User: How does a binder grip a helical surface where arginines and lysines sit among glutamates and aromatic rings? My target is a bacterial DUF615 domain-containing protein, and my binder is a nanobody.

Target: MNEYEDDDLPLSRTKKKQQAKEVEEVASRLAEMGGQQFAQLELPEHVVREVGLVRSTKGRSALRRQVKHLAGVLRKDEEALESLLEQLENLDQVARGEKKQFHQLEDLRDRLCNRETFDAAFDEMLELAPGIDRNAIARLARSVHQHEDRRAYREIFKRLRDEVSA

Starting nanobody: QVKLEESGGGLVQAGGSLRLSCAASGSTFSLEYMGWFRQAPGKEREFVADIMLEFDREYYADSVKGRFTIYRDNYKNTVYLQMNSLKPEDTAVYYCNADGDDPSSEYWGQGTQVTVSS

Co-folded model of the target and the binder:
Amino acid sequence: MNEYEDDDLPLSRTKKKQQAKEVEEVASRLAEMGGQQFAQLELPEHVVREVGLVRSTKGRSALRRQVKHLAGVLRKDEEALESLLEQLENLDQVARGEKKQFHQLEDLRDRLCNRETFDAAFDEMLELAPGIDRNAIARLARSVHQHEDRRAYREIFKRLRDEVSA
Amino acid sequence: QVKLEESGGGLVQAGGSLRLSCAASGSTFSLEYMGWFRQAPGKEREFVADIMLEFDREYYADSVKGRFTIYRDNYKNTVYLQMNSLKPEDTAVYYCNADGDDPSSEYWGQGTQVTVSS
């Protein structure tokens, strides 16, 4: 049982400044966030109501005031704010991972589609995605090499993504 | 199903510009690529440009790089092709094309004529 050590300790001055800056940015993010992403968040009812007010606010000056009010609401509920920050960080980590994987697979696909790099890329693919239909990938890659086949180019990426994600 | 509707074609002088639009409707949330192909009389349909919707990754045929720009609007259901510095060789029917994650899920528009006069 270690909760007294974290919950009861005062924040450093540097951490308090960082948290205050982040709260205004978080309130603004909640105001602009898409509805599907917002629905994934687990928030107290009073916070959900305040976000609703911000998102329905018309006028730039009124919106800025409502965002600052929402930030104040969040600052007064430390438990809700900490939970929210963790949820947003988890969403960001997932998004960063998905973007990184996208670039890795895009690069692999491009190397499979280049005659000069195909053999090395094919070996790398077999290590990364051992369950992939290698004969299909080879046929698709050959179609790109010989005919600039755009559909085959798209299909190689889709197959790589589906195997790695499964 | 997805329906694609092109607009913006026409007649333009060499060196001029046109903007094509492709609006997608129906079950569009599963789409992964949207873009453009073209077919000149007596030639095979050829790739022009597309965009991978998840990350807004743009791709261009070499013949149009630097002259054409593909982009989409804030609603994600409409893709545009800005065509600048048009040449007579760009004369073709331009087709909107889209596909989803299933290999059999490919869609084509009816096409819009672009004619570039000397």

Expert: It has to accommodate the charges while covering the rings. The starting nanobody sets Glu32, Asp50, Asp99 and Glu106 against basic target residues, while its CDR2 loop lies over target Phe102, Tyr153 and Phe157. Numbering is sequential along each chain, not by an antibody scheme. All structures and outcomes here are computed predictions, untested by experiment. Each variant is built on and compared with the baseline, the best design so far.

User: How does binding shift, if at all, with Glu32Gly/Asp99Gln?

Expert: Predicted binding shifts sharply downward. In the baseline, Glu32 in CDR1 forms a salt bridge with target Arg161, and Asp99 in CDR3 pairs with target Arg154 and Lys158. The variant has no reliable placement. Losing these charge pairs is a plausible cause, though neither change can be singled out.

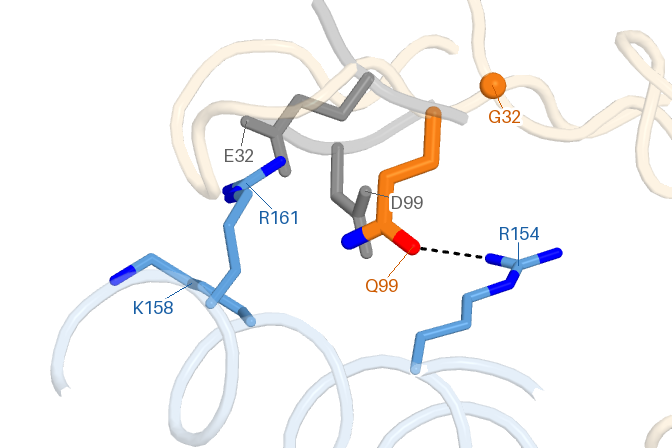
Glu32Gly/Asp99Gln beside target Arg154, Lys158 and Arg161, with old side chains gray, new ones orange and target residues blue. These views use one predicted model apiece and draw its polar contacts as dashes; only those that persist from model to model count as bonds in the text.

User: Is Arg57Lys an upgrade over the baseline?

Expert: Yes, it's a predicted upgrade, and it joins the baseline. In CDR2, lysine rests against target Phe102 and Glu106 as arginine does, but without the salt bridge to that glutamate. Meanwhile, binder Tyr33 gains a hydrogen bond to target Arg109. The slimmer side chain may let the interface settle differently, although its own contacts don't explain the gain.

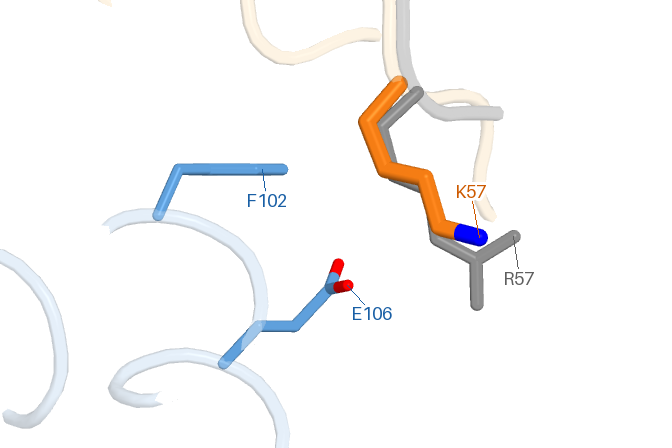
Arg57Lys beside target Phe102 and Glu106.

User: Does the Asp101Phe variant bind more tightly than the baseline?

Expert: No, modelled binding is far weaker. Asp101 in CDR3 pairs with target Arg161, though it also lies near the like charge of target Asp162. With phenylalanine, the nanobody cannot be placed with confidence. A bulky nonpolar ring may suit this charged spot poorly.

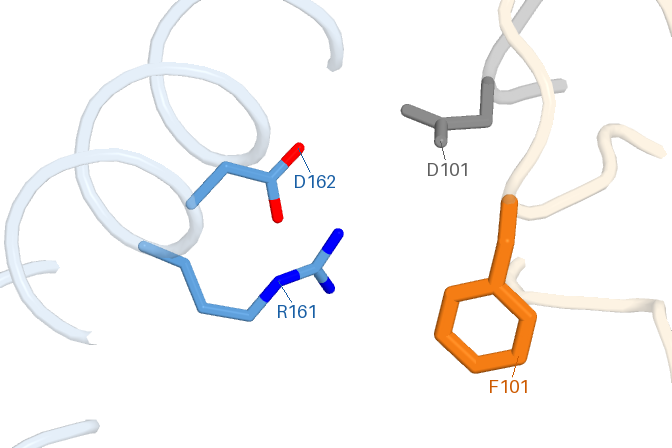
Asp101Phe near target Arg161 and Asp162.

User: Can you tell me whether Glu32Trp improves or worsens binding?

Expert: It worsens predicted binding greatly. Tryptophan lies against target Phe157, Lys158 and Arg161, but gives up the salt bridge to that arginine. Binder Tyr33 also loses its contacts with target Arg109 and Lys158, among other rearrangements. The added packing apparently cannot repay those losses.

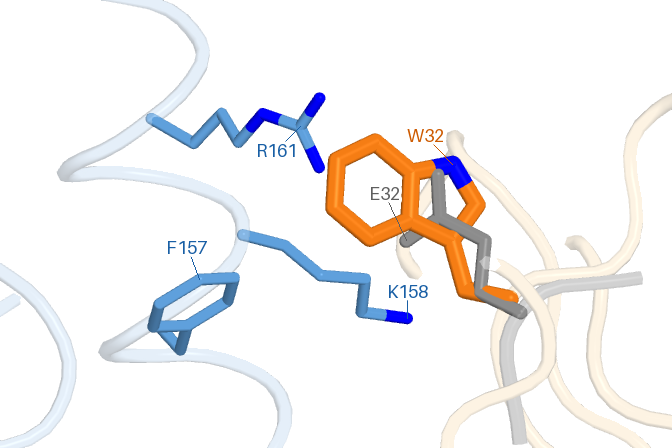
Glu32Trp with target Phe157, Lys158 and Arg161.

User: Tell me whether Tyr33Ile/Tyr59Lys gains or loses affinity.

Expert: It loses much of its predicted affinity. Tyr33 in CDR1 lies along target Arg154 and Lys158 and hydrogen-bonds to Arg109. Tyr59 in CDR2 hydrogen-bonds to target Glu106 and Arg109 and presses against Glu106, Arg150 and Tyr153. No dependable complex emerges with both replaced. Lysine may also repel the nearby arginines, but the effects cannot be separated.

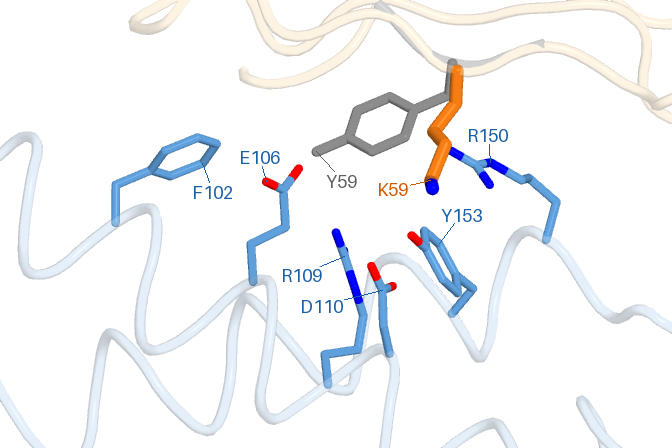
Tyr59Lys, overlaid on the earlier design's pose, near target Glu106, Arg109, Arg150 and Tyr153.

User: Which way, if either, does binding shift with Asp99Tyr?

Expert: It shifts far downward in the prediction. Tyrosine still touches target Arg154 and adds a hydrogen bond to Glu155, but the salt bridges to Arg154 and Lys158 disappear. The backbone hydrogen bond to target Lys158 also moves from binder Gly100 to Asp101. A neutral hydroxyl seems a poor substitute for a carboxylate between positive charges.

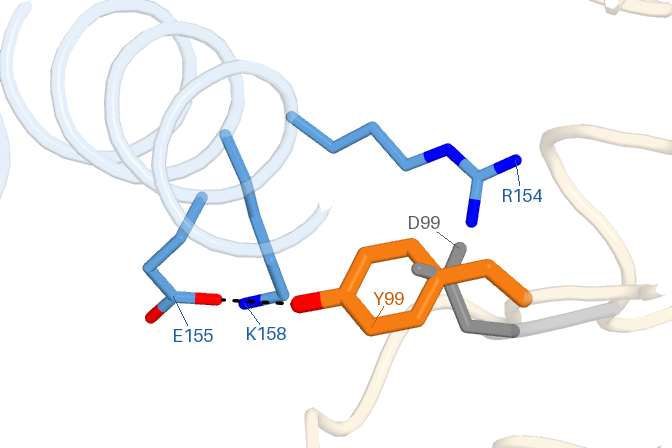
Asp99Tyr beside target Arg154, Glu155 and Lys158.

User: Would Tyr59Ala be an upgrade for binding?

Expert: No, it's a large predicted downgrade. Alanine only grazes target Arg150, giving up tyrosine's hydrogen bonds to Glu106 and Arg109 and its contact with Tyr153. Binder Met52 also parts from target Phe157. A methyl group probably offers too little here, having neither reach nor polarity.

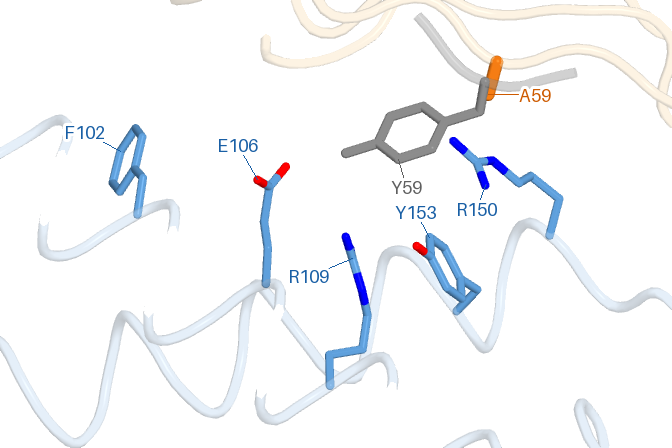
Tyr59Ala among target Phe102, Glu106, Arg109, Arg150 and Tyr153.

User: Does Asp50Ile hold the target more tightly than the baseline?

Expert: No, binding is expected to be much weaker. Asp50 in CDR2 bridges target Arg150 and Arg154, whereas the isoleucine variant yields no trustworthy arrangement. Covering those arginines with a hydrocarbon, with no countercharge, is likely to be costly.

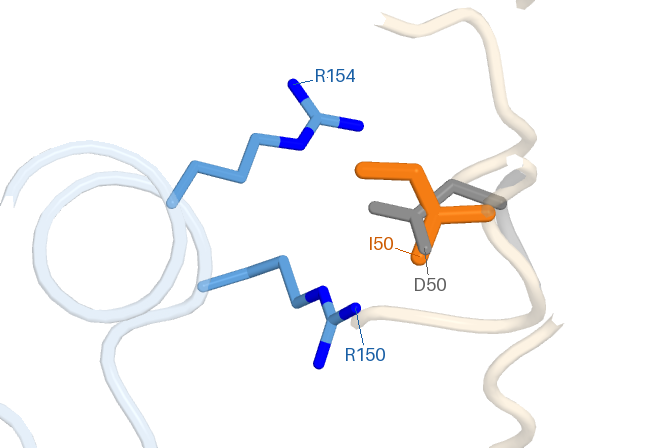
Asp50Ile, overlaid on the earlier design's pose, beside target Arg150 and Arg154.

User: Does Tyr33Glu improve or worsen binding?

Expert: It worsens computed binding severely. The baseline tyrosine contacts target Arg109, Arg154 and Lys158, but with glutamate the binding geometry is uncertain. An acid looks attractive among these basic neighbors, yet it may lack the reach and flat surface to lie along their side chains.

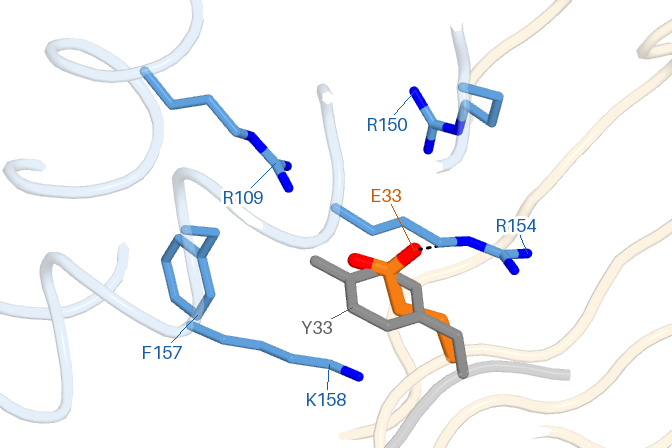
Tyr33Glu among target Arg109, Arg150, Arg154, Phe157 and Lys158.

User: Does the Tyr33Phe variant gain or lose affinity?

Expert: It is predicted to lose a great deal. Phenylalanine keeps the ring and lacks only the hydroxyl that bonds to target Arg109, yet no convincing placement results. That suggests the polar tip matters in these charged surroundings.

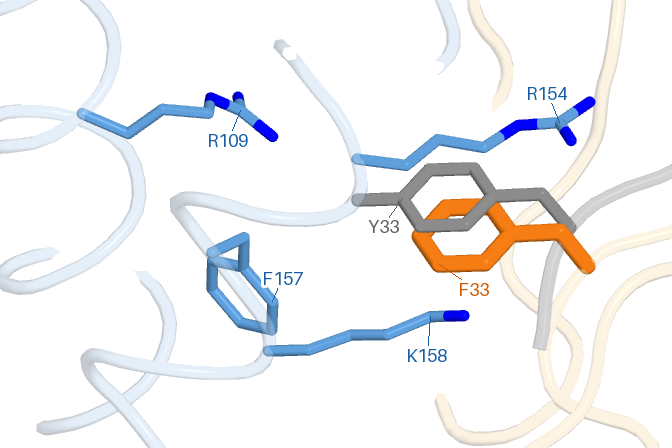
Tyr33Phe with target Arg109, Arg154, Phe157 and Lys158.

User: Could you tell me how binding shifts, if at all, with Asp99Ser?

Expert: Modelled binding shifts steeply downward. Serine cannot reproduce aspartate's salt bridges to target Arg154 and Lys158, and the complex is left poorly defined. Since small and large neutral replacements both fare badly, charge is probably what this position supplies.

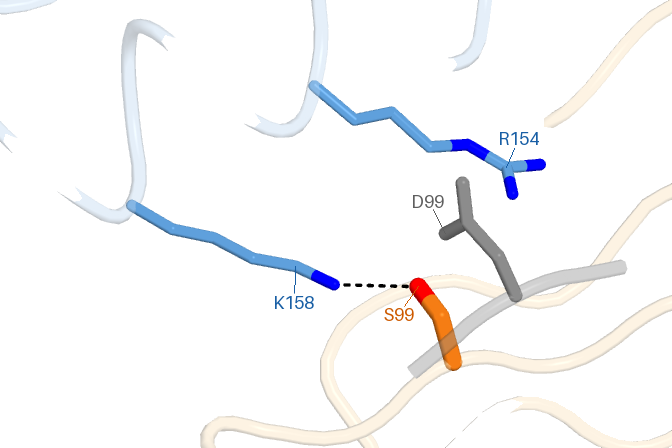
Asp99Ser beside target Arg154 and Lys158.

User: Is Phe55Glu/Tyr59His an upgrade on the baseline?

Expert: No, it's a major downgrade in predicted binding. Phe55 in CDR2 covers target Glu98, Lys99 and Phe102, while glutamate keeps only Phe102 and approaches the like charge of target Glu106. Histidine retains just target Arg150 from tyrosine's partners. The nanobody also moves, bringing its Asp62 near target Glu148. Lost packing and repulsion may both contribute.

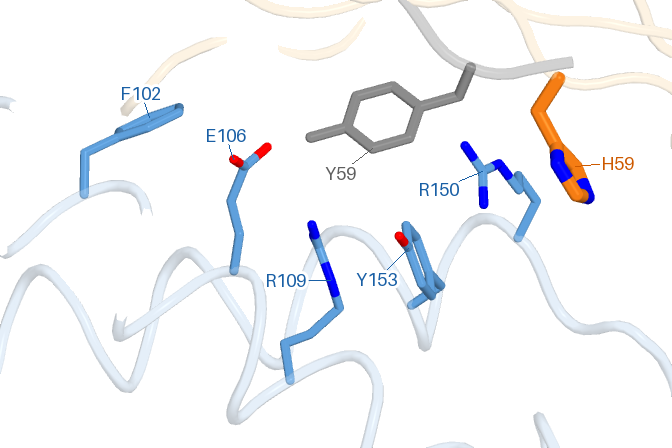
Tyr59His among target Phe102, Glu106, Arg109, Arg150 and Tyr153.

User: Does Tyr33Thr bind the target more tightly?

Expert: No, predicted binding is far weaker. Threonine still touches target Arg154 but no longer reaches Arg109 or Lys158, and a new salt bridge from binder Lys57 to target Glu106 doesn't compensate. Together, the variants at position 33 suggest a need for both ring and hydroxyl.

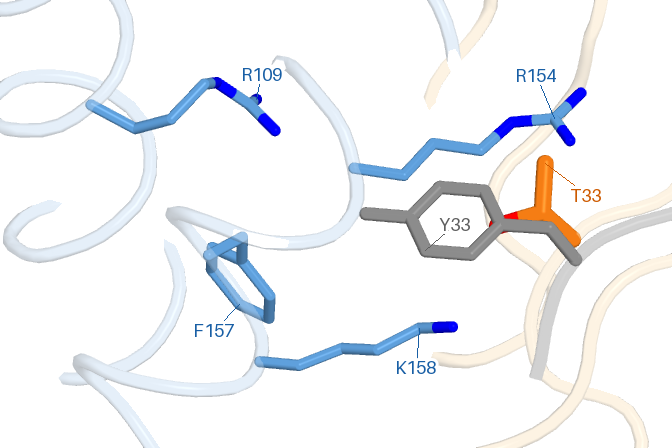
Tyr33Thr near target Arg109, Arg154, Phe157 and Lys158.

User: Can you say whether Phe55Tyr/Tyr59Leu improves or worsens binding?

Expert: It worsens modelled binding by a wide margin. One change adds a hydroxyl to the ring over target Glu98, Lys99 and Phe102, and the other removes the group that hydrogen-bonds to target Glu106 and Arg109. The resulting structure is too uncertain to read contacts from, and this pair alone cannot assign the loss.

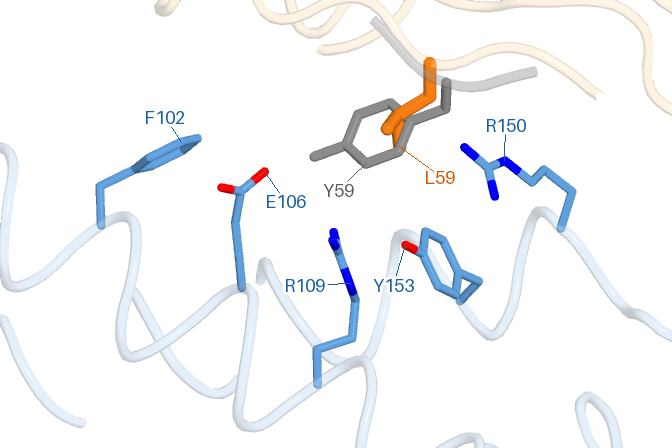
Tyr59Leu with target Phe102, Glu106, Arg109, Arg150 and Tyr153.

User: Tell me whether Met52Tyr/Asp101Ser gains or loses affinity.

Expert: It gains predicted affinity, so both changes join Lys57 in the baseline. In CDR2, Tyr52 keeps methionine's packing against target Phe102 and Phe157 and adds a hydrogen bond to Arg161. Ser101 only brushes target Lys158 and Arg161, giving up a salt bridge but also removing a negative charge near target Asp162. Either change, or both, could account for the gain.

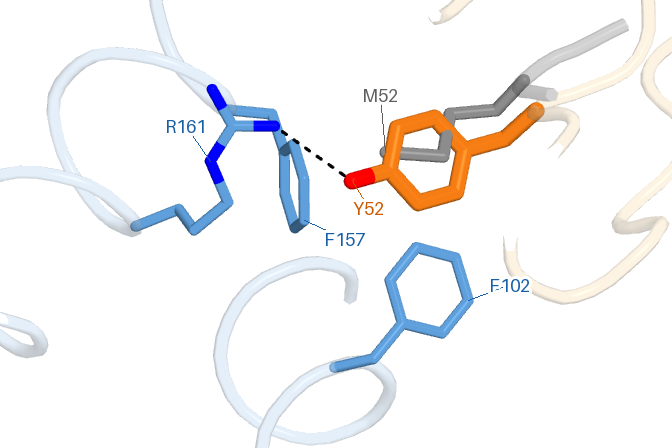
Met52Tyr beside target Phe102, Phe157 and Arg161.

User: How does binding shift, if at all, with Tyr59Asp?

Expert: Predicted binding hardly shifts, and the baseline keeps tyrosine. Aspartate loses the contacts with target Glu106, Arg109 and Tyr153, but stays against Arg150 and forms a salt bridge with it. That pairing may compensate in a way alanine cannot, although the two variants are built on different baselines.

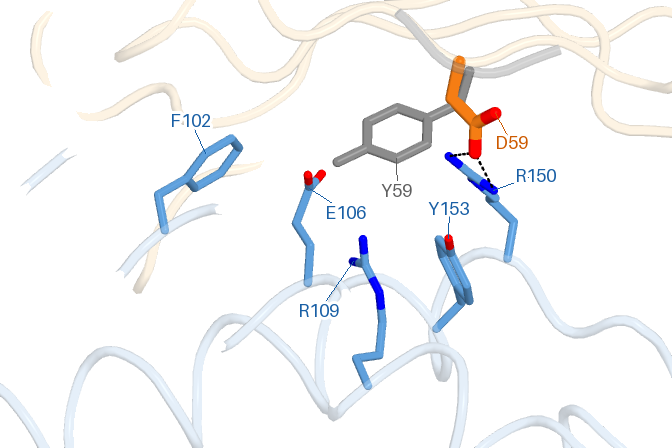
Tyr59Asp among target Phe102, Glu106, Arg109, Arg150 and Tyr153.

User: Is Tyr52Lys an upgrade for binding?

Expert: No, it's a steep predicted downgrade. Tyrosine covers target Phe102 and Phe157 and bonds to Arg161, while the lysine variant has no credible docking position. A positive charge probably fits badly between nonpolar rings and an arginine.

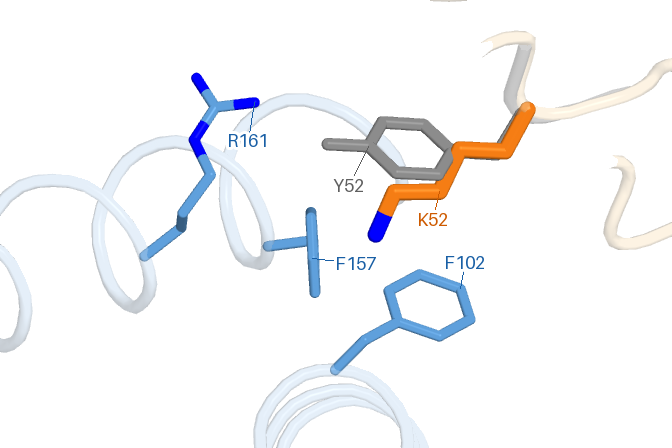
Tyr52Lys, overlaid on the earlier design's pose, near target Phe102, Phe157 and Arg161.

User: Does Phe55Tyr alone bind more tightly than the baseline?

Expert: No, predicted binding is essentially unchanged, so Phe55 stays. Tyrosine keeps target Lys99 and Phe102 but loses Glu98, and binder Glu54 no longer sits close to that acid. This tolerance points toward leucine as the trouble in Phe55Tyr/Tyr59Leu, though the baseline differs.

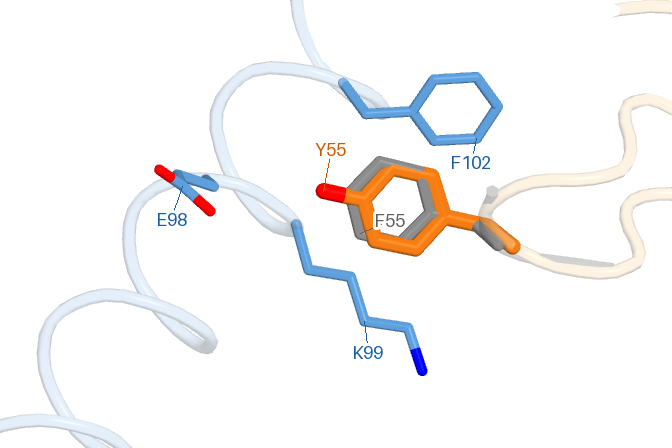
Phe55Tyr beside target Glu98, Lys99 and Phe102.

User: Which design comes out best overall?

Expert: The one carrying Met52Tyr/Arg57Lys/Asp101Ser. It is predicted to bind far better than the start, with moderate confidence in the interface. In this complex, its Lys57 does form a salt bridge with target Glu106.

Final nanobody: QVKLEESGGGLVQAGGSLRLSCAASGSTFSLEYMGWFRQAPGKEREFVADIYLEFDKEYYADSVKGRFTIYRDNYKNTVYLQMNSLKPEDTAVYYCNADGSDPSSEYWGQGTQVTVSS

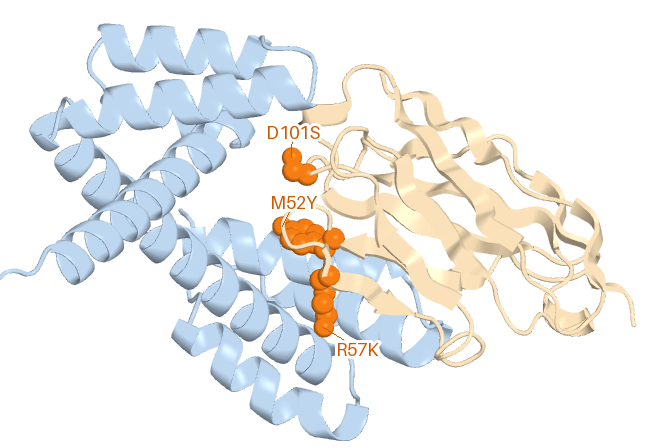
The whole final complex, with the target pale blue, the binder pale orange and side chains that differ from the start as orange spheres.

User: What does this target want from a binder?

Expert: The predictions favor well-placed acids facing its basic helix: binder Asp50 against target Arg150 and Arg154, binder Asp99 against target Arg154 and Lys158, and binder Glu32 against target Arg161. Position 33 favors tyrosine specifically, apparently for packing and hydrogen bonding together.

Over target Phe102, they favor uncharged bulk from the binder: tyrosine at 52, seen together with serine at 101, and either phenylalanine or tyrosine at 55. Beside these, lysine is preferred to arginine at 57. Position 59 accepts tyrosine, or an aspartate that pairs with target Arg150.

They argue against neutralizing the binder's acids at 32, 50 and 99, replacing Tyr33, trimming 59 to alanine, or placing lysine at 52 or phenylalanine at 101. Even on this basic surface, an added acid is no sure substitute for a well-seated ring.